# Shaping a minibinder for replication factor A protein 3

The target is replication factor A protein 3 from the fungal group Pucciniomycotina, and the starting design is a 71-residue helical minibinder. Every structure here is computed, and every change in binding is a prediction, not a measurement.

Target (possibly one domain of the protein): MERPTPRVNSARLQDHIGKTVRLIGKVISLEGESALLETSDSGQVTVKLSRTSNFADVYVEVIGRVSEDLSITELASINMGDKIDMDLVEKTVELTHRHPDIFPSSE

Starting design: MIKEFFEDLPEFVKENYGGDFTEPFEFVLNMYEQDGIPITKKDKKEIREVFKEFFGEPPPEDSKLYKILYQ

A model of the two together, with the target as the first chain:
């Protein structure tokens, strides 16, 4: 059974280079092959979009692989609507990493 | 458990949402479900205790949160 895909913020990206992660972000800009997202910890991440990408909402969830330059190569995405409390997202992300006995993917 | 895992989440919700804690807790629990983390009967009991302790009342009976935790 595969381990759950960990949820990350921008501060945790360098710890997951080469791994697949899950991240919710606010779409700042879309430029052809890439998107710039604002993360839950107020960072920014570049997402290298797939050919089937459909970033249609203000907030999206991206599942993708972290590159050495800390960009994310999109494997899948989910439109999350226009109303997300990113402070709530940040609280939840950090809780999953502080409690590995409940969230086995956090390691 | 799950009650200890929340840390200051109930206080955060109280400060930012007042007594309207239904939507933020639905969002948090939905994220856990998407992450494949089961919410056991024991977990539901602990979460109900958090609501009683920090908000003094259950969520509205017609809410999705109530159905998940009290049904």
């Amino acid at each position: 059974m595969e381990r759950p895909t960990p949820r990350v913020n921008s501060a945790r990206l360098q710890d997951h280079i080469g791994k697949t992660v899950r991240l919710i972000g606010k779409v700042i800009s879309l430029e052809g092959e890439s998107a710039l997202l604002e993360t839950s910890d107020s960072g920014q991440v570049t997402v290298k979009l797939s050919r089937t990408s459909n970033f249609a909402d203000v907030y999206v969830e991206v599942i993708g692989r972290v590159s050495e330059d800390l960009s994310i190569t999109e494997l899948a995405s989910i439109n999350m609507g226009d109303k997300i409390d990113m402070d709530l997202v940040e609280k939840t992300v950090e809780l999953t990493h502080r409690h590995p006995d409940i969230f086995p993917s956090s390691e | 458990m799950i009650k200890e895992f929340f840390e200051d989440l109930p206080e955060f919700v109280k400060e930012n949402y007042g007594g309207d804690f239904t939507e933020p807790f639905e969002f948090v629990l939905n994220m856990y479900e998407q992450d494949g983390i089961p919410i056991t009967k024991k977990d539901k009991k602990e979460i109900r205790e958090v609501f009683k302790e920090f908000f003094g009342e259950p969520p509205p009976e017609d809410s999705k949160l109530y159905k998940i935790l009290y049904q």

The binder lays its first two helices along a target helix and the loop that follows it. Binder Phe5 packs against target Leu95, His99, Ile102 and Phe103, while binder Phe12, Phe27 and Val28 gather around target Leu88. Binder Tyr32 and Ile37 also meet target Phe103. Salt bridges join binder Glu7, Asp8 and Asp35 to target Arg98, Lys91 and Arg7, respectively.

Each mutant is built on the best design so far and compared with it.

## 1. Phe5Asp/Tyr32Thr/Gln34Tyr

Predicted affinity falls sharply, and the model cannot place the binder with confidence. A charged aspartate is a poor substitute for Phe5 against target Leu95, Ile102 and Phe103, and threonine has less reach toward Phe103 than Tyr32 had. Gln34, which hydrogen-bonds to target Arg7, is replaced too, so no single mutation can be blamed.

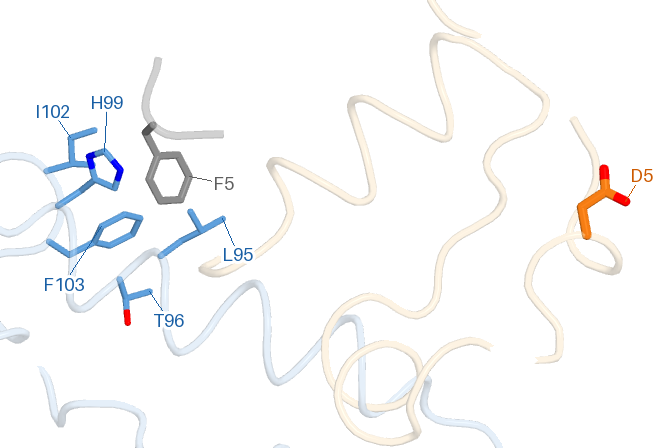
Phe5Asp laid onto the earlier pose near target Leu95, His99, Ile102 and Phe103, with the old side chain gray, the new one orange and target residues blue. Here and below, any dashes link polar atoms that lie close in one sampled model; some don't hold up in repeat predictions, and the text doesn't count them.

## 2. Phe5Trp/Met31Gln

By the model, this mutant is far less likely to bind, and it has no reliable pose. Tryptophan keeps position 5 aromatic but may be too large for the site. Glutamine puts a polar amide where Met31 packed against target Arg7 and Thr92.

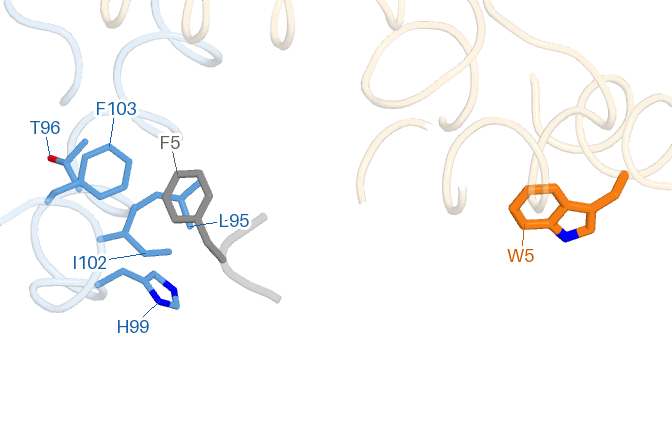
Phe5Trp laid onto the earlier pose beside target Leu95, His99, Ile102 and Phe103.

## 3. Phe5His/Asp8Met/Ile37Glu

Predicted affinity drops steeply, with no dependable complex. Histidine and glutamate bring polarity to two positions that packed on target Ile102 and Phe103, and methionine cannot make Asp8's salt bridge to target Lys91. Phe5 may suit its site in both size and greasiness, though each replacement has come with other mutations.

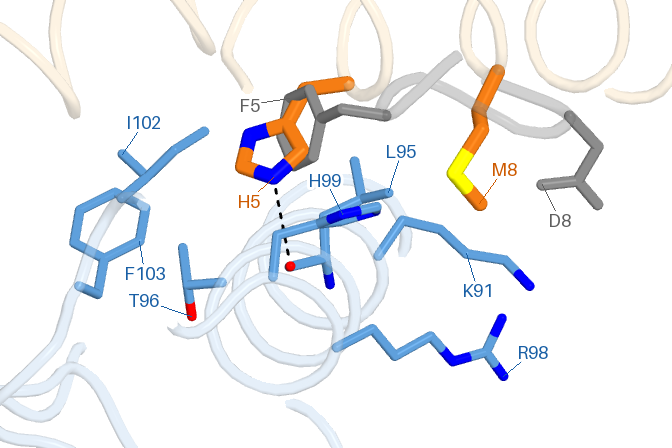
Phe5His and Asp8Met near target Lys91, Leu95, Arg98, His99 and Phe103.

## 4. Phe12Asp/Gln34Val

The model rates binding much less likely and finds no convincing placement. Phe12 packed on target Asp87 and Leu88, so an aspartate here would uncover the leucine and set one negative charge near another. Valine also gives up Gln34's hydrogen bond to target Arg7.

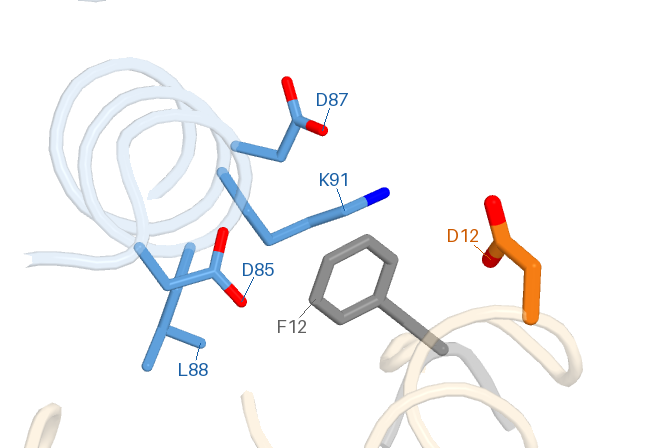
Phe12Asp laid onto the earlier pose among target Asp85, Asp87, Leu88 and Lys91.

## 5. Asp8Glu/Leu9Lys/Asp35Gln

Predicted affinity falls a long way, and the pose becomes uncertain. Position 8 stays acidic, but neutral glutamine cannot keep Asp35's salt bridge to target Arg7. Leu9 only grazed target Leu88 and Lys91, and a lysine there may be repelled by the latter.

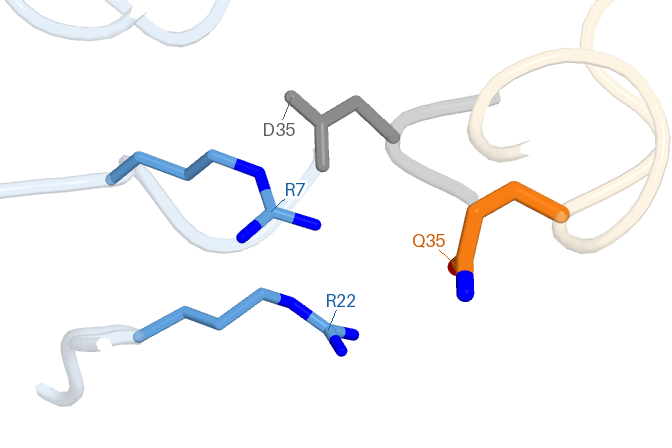
Asp35Gln laid onto the earlier pose near target Arg7 and Arg22.

## 6. Asp8Glu/Glu23Lys/Tyr32Phe

Predicted affinity rises sharply, making this the best design so far. Asp8 paired with target Lys91. The longer Glu8 instead packs on target Leu95, forms a salt bridge with Arg98 and hydrogen-bonds to His99, the role binder Glu7 had at the start.

Helix 1 appears to settle differently: binder Leu9 now packs on target Leu95, binder Ile2 meets target Ile102, and the backbone of binder Met1 hydrogen-bonds to target Asp101. Phe32 keeps the contact with target Phe103 without tyrosine's hydroxyl, and position 23 has no steady target contact before or after.

Glu8 is a tempting explanation, but the three mutations share the credit and all are carried forward. Its presence in mutant 5 suggests that the trouble there lay at position 9 or 35.

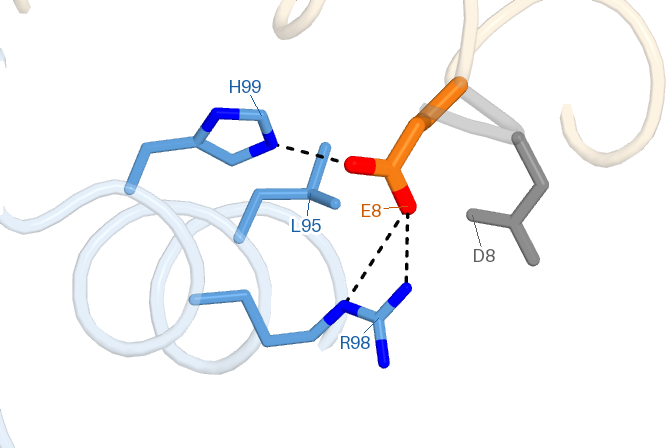
Asp8Glu beside target Leu95, Arg98 and His99, with the old binder laid onto the new pose.

## 7. Phe27Lys/Met31Leu/Asp35Glu

This mutant is much less likely to bind, by the model, and lacks a trustworthy pose. Lysine puts a charge where Phe27 covered target Leu88, Val89 and Thr92, probably the harshest of the changes. The milder two may also matter, since Met31 packed on target Arg7, Thr92, Thr96 and Phe103, and Asp35 now pairs with both target Arg7 and Arg22.

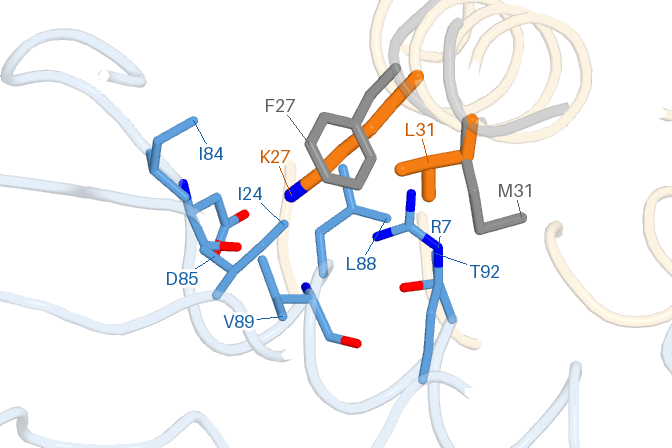
Phe27Lys and Met31Leu laid onto the earlier pose near target Arg7, Leu88, Val89 and Thr92.

## 8. Leu9Val/Phe32Leu/Asp35Glu

Despite conservative chemistry, predicted affinity falls heavily. The shorter Val9 hardly reaches target Leu95, though Leu32 still packs on target Phe103. Glu35 keeps the salt bridge to target Arg7 but loses Asp35's contacts with Arg22 and Phe103. Binder Phe5 and Met31 also leave target Thr96, and new contacts elsewhere do not compensate. Side-chain length seems to matter even when charge is preserved.

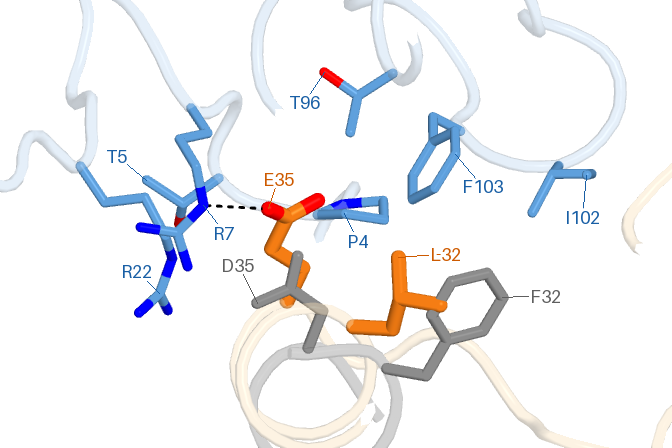
Asp35Glu and Phe32Leu near target Arg7, Arg22, Ile102 and Phe103.

## 9. Met1Lys/Tyr17Leu/Met31Ile

Predicted affinity falls. Lys1 loses the backbone hydrogen bond to target Asp101, and Leu17 can only rest against target Asp85, to which Tyr17 hydrogen-bonded. Ile31 keeps methionine's packing on target Arg7 and Thr92 but not on Thr96 or Phe103. Binder Leu9 also slips off target Leu95, so the cost could come from several places.

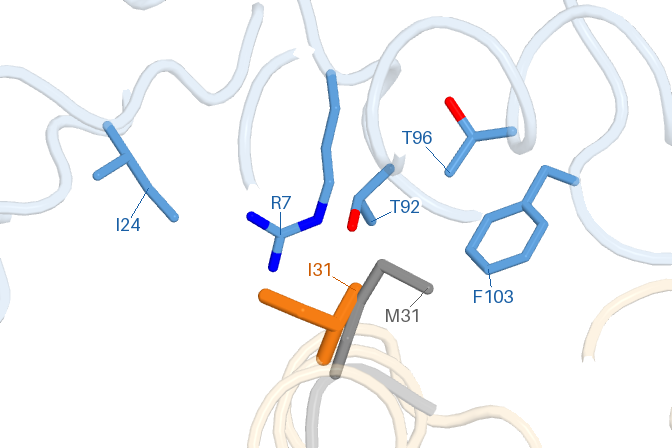
Met31Ile among target Arg7, Thr92, Thr96 and Phe103.

## 10. Met31Ile/Phe54Tyr

The model finds this pair more likely to bind, and both mutations join the best design so far. Ile31 gives up target Thr96 but this time holds Phe103 as well as Arg7 and Thr92. Binder Glu8 gains a backbone hydrogen bond with target Lys91, and binder Asp35 now packs on Arg7, while binder Phe5 and Phe27 lose touch with target Thr96 and Thr92, respectively.

Position 54, in helix 3, has no steady target contact with either ring. The stiffer isoleucine may fit well, or Tyr54 may act through the binder's fold. Either way, Ile31 is tolerated, which points toward positions 1 and 17 in mutant 9.

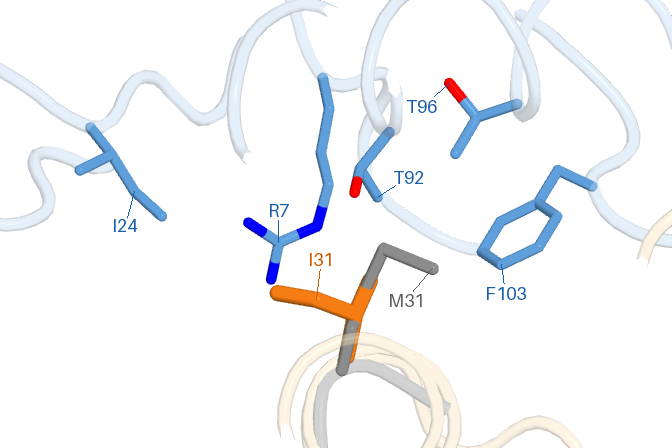
Met31Ile with target Arg7, Ile24, Thr92, Thr96 and Phe103.

## 11. Leu9Gln/Phe12Trp/Asp35Trp

A large fall in predicted affinity comes with the loss of any clear pose. Tryptophan at 35 cannot replace the salt bridges to target Arg7 and Arg22. Glutamine makes Leu9's contact with target Leu95 polar, and Trp12 may crowd the spot Phe12 filled against target Asp87, Leu88 and Lys91.

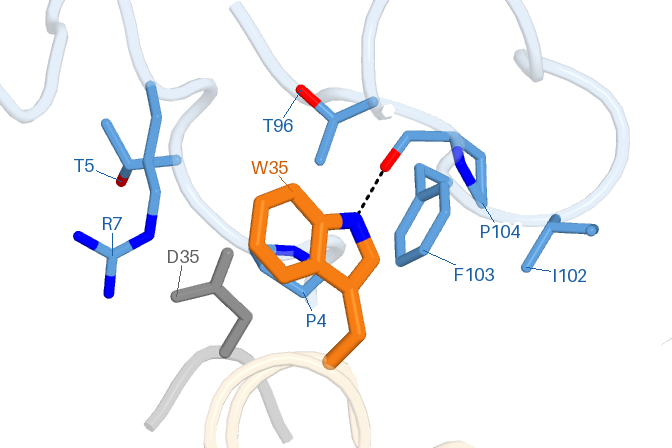
Asp35Trp near target Pro4, Arg7, Ile102 and Phe103.

## 12. Tyr17Arg/Phe27Ser/Phe32His

Binding becomes far less likely by the model, which settles on no firm arrangement. Serine is too small to cover target Leu88 and Val89 as Phe27 did, and histidine is more polar than Phe32 against target Ile102 and Phe103. Arg17 could in principle pair with Tyr17's partner, target Asp85, but any such benefit is not enough.

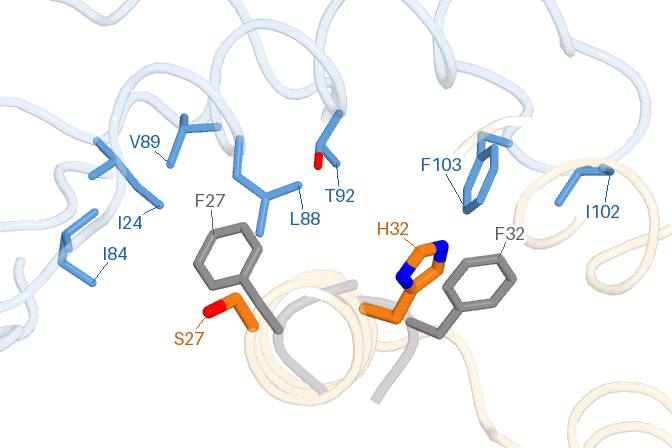
Phe27Ser and Phe32His near target Leu88, Val89, Ile102 and Phe103.

## 13. Glu8Leu/Gln34Met/Asp35Asn

Predicted affinity plunges, leaving the pose unresolved. Leucine cannot make Glu8's side-chain bonds to target Arg98 and His99. Asparagine keeps Asp35's shape but lacks the charge that suits target Arg7 and Arg22. Gln34 only brushed the target, so the lost acids are the likelier cause.

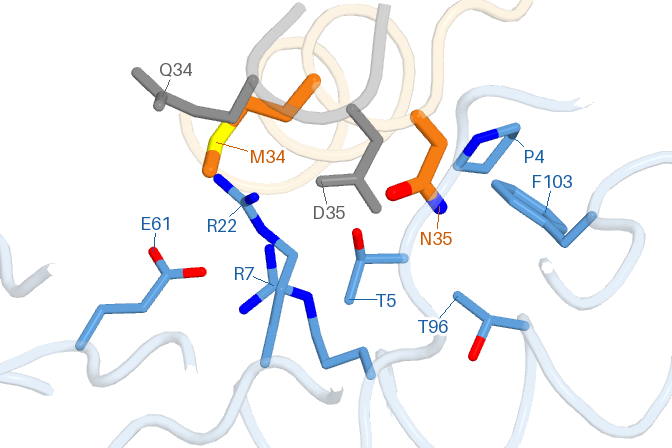
Asp35Asn and Gln34Met near target Pro4, Arg7, Arg22 and Phe103.

## 14. Met1Ser/Lys52Leu

Here predicted affinity falls sharply. Ser1 retains the backbone hydrogen bond to target Asp101, and position 52 has no steady target contact in either form. Binder Glu8 loses its backbone bond to target Lys91, while binder Tyr17 and Ile37 gain packing on target Asp85 and Pro4, respectively. These modest shifts do not explain so large a drop.

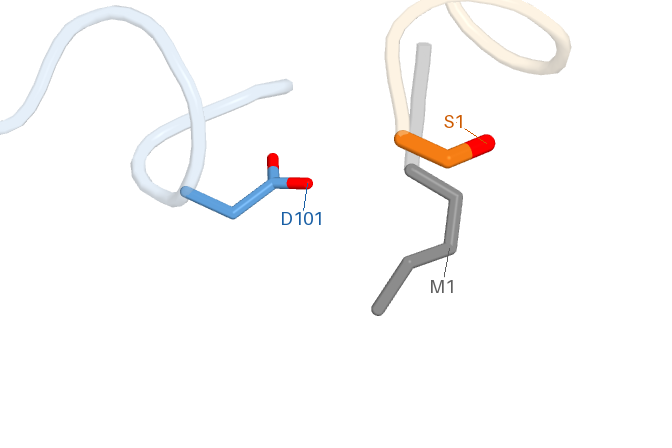
Met1Ser beside target Asp101.

## 15. Glu4Val/Glu53Lys

The model makes this mutant much less likely to bind. Val4 packs on target His99, which Glu4 scarcely reached, but binder Glu8 loses its backbone bond to target Lys91 and binder Ile31 leaves target Phe103. Position 53 has no steady target contact. Valine's weak preference for helices or the charge reversal may unsettle the binder, though the contacts cannot confirm this.

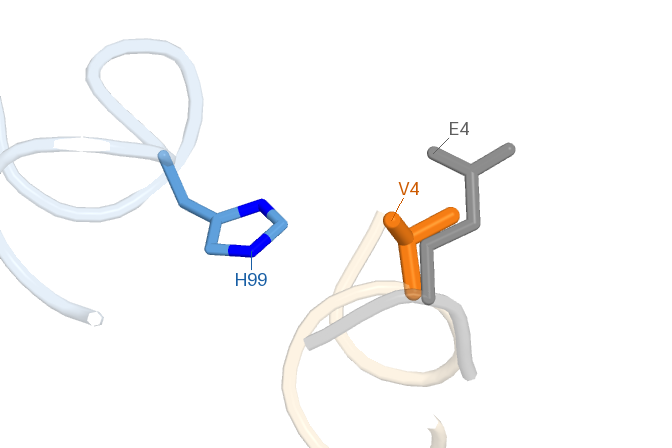
Glu4Val beside target His99.

## 16. Met1Ser/Thr22Leu

Predicted affinity goes down. Ser1 again keeps the backbone bond to target Asp101, binder Glu8 again loses its own to target Lys91, and position 22 makes no steady target contact. Methionine's side chain may help seat helix 1, but the contacts leave the cause unclear.

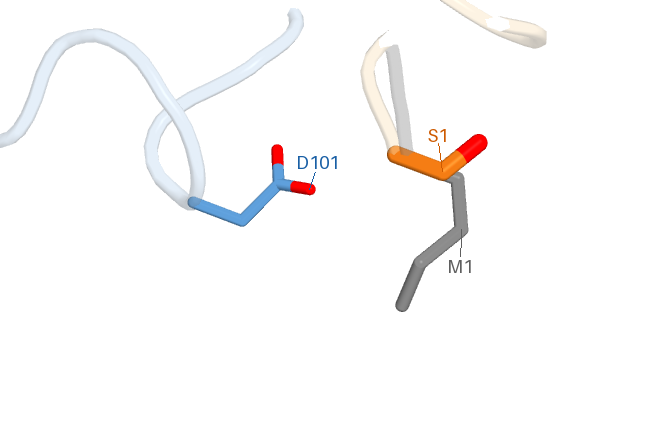
Met1Ser next to target Asp101.

## 17. Met1Lys/Tyr17Leu/Gln34Arg

By the model, the chance of binding drops greatly. Lys1 and Leu17 lose the hydrogen bonds to target Asp101 and Asp85, as in mutant 9. Arg34 finds packing on target Met80 but brings positive charge to a position near target Arg7 and Arg22. Binder Ile31 also leaves target Phe103, and binder Glu8 loses its backbone bond to target Lys91.

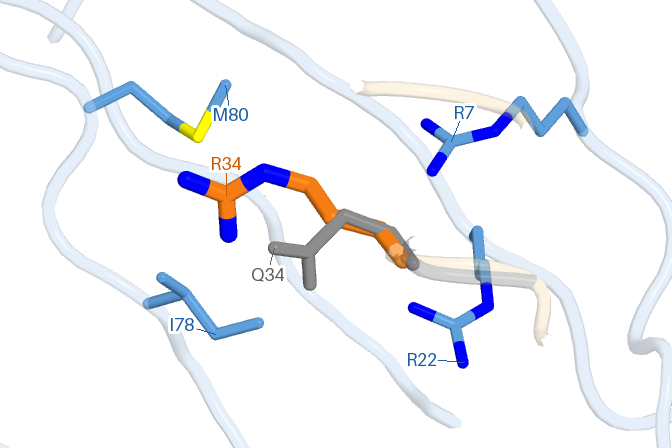
Gln34Arg near target Arg7, Arg22, Ile78 and Met80.

## What this target wants

The best design overall is mutant 10, carrying Asp8Glu/Glu23Lys/Met31Ile/Tyr32Phe/Phe54Tyr. Its predicted affinity is far above the starting design's, and its interface is modelled with confidence.

Final design: MIKEFFEELPEFVKENYGGDFTKPFEFVLNIFEQDGIPITKKDKKEIREVFKEYFGEPPPEDSKLYKILYQ

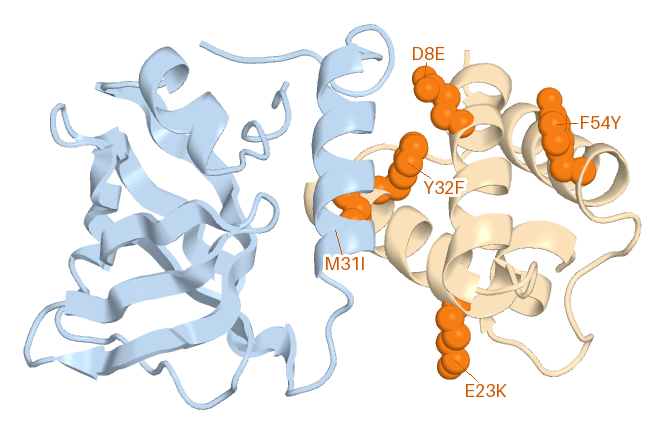
The final complex, with the target pale blue, the binder pale orange and side chains that differ from the start as orange spheres.

The predictions favor closely fitted hydrophobic side chains along the target helix and its following loop. Binder Phe12 and Phe27 cover target Leu88, and binder Phe5 and Leu9 cover target Leu95. Binder Phe5, Ile31, Phe32 and Ile37 surround target Phe103, most of them touching Ile102 too.

Around that core, they favor acids of the right length: binder Glu8 for target Arg98 and His99, and binder Asp35 for target Arg7 and Arg22. Binder Met1 and Tyr17 are worth keeping, with their hydrogen bonds to target Asp101 and Asp85.

Since mutations always came in groups, advice on any one position is an inference. The predictions weigh against polar or oversized residues in the core, against neutralizing either acid or lengthening Asp35, and against assuming that a position away from the interface is free to change.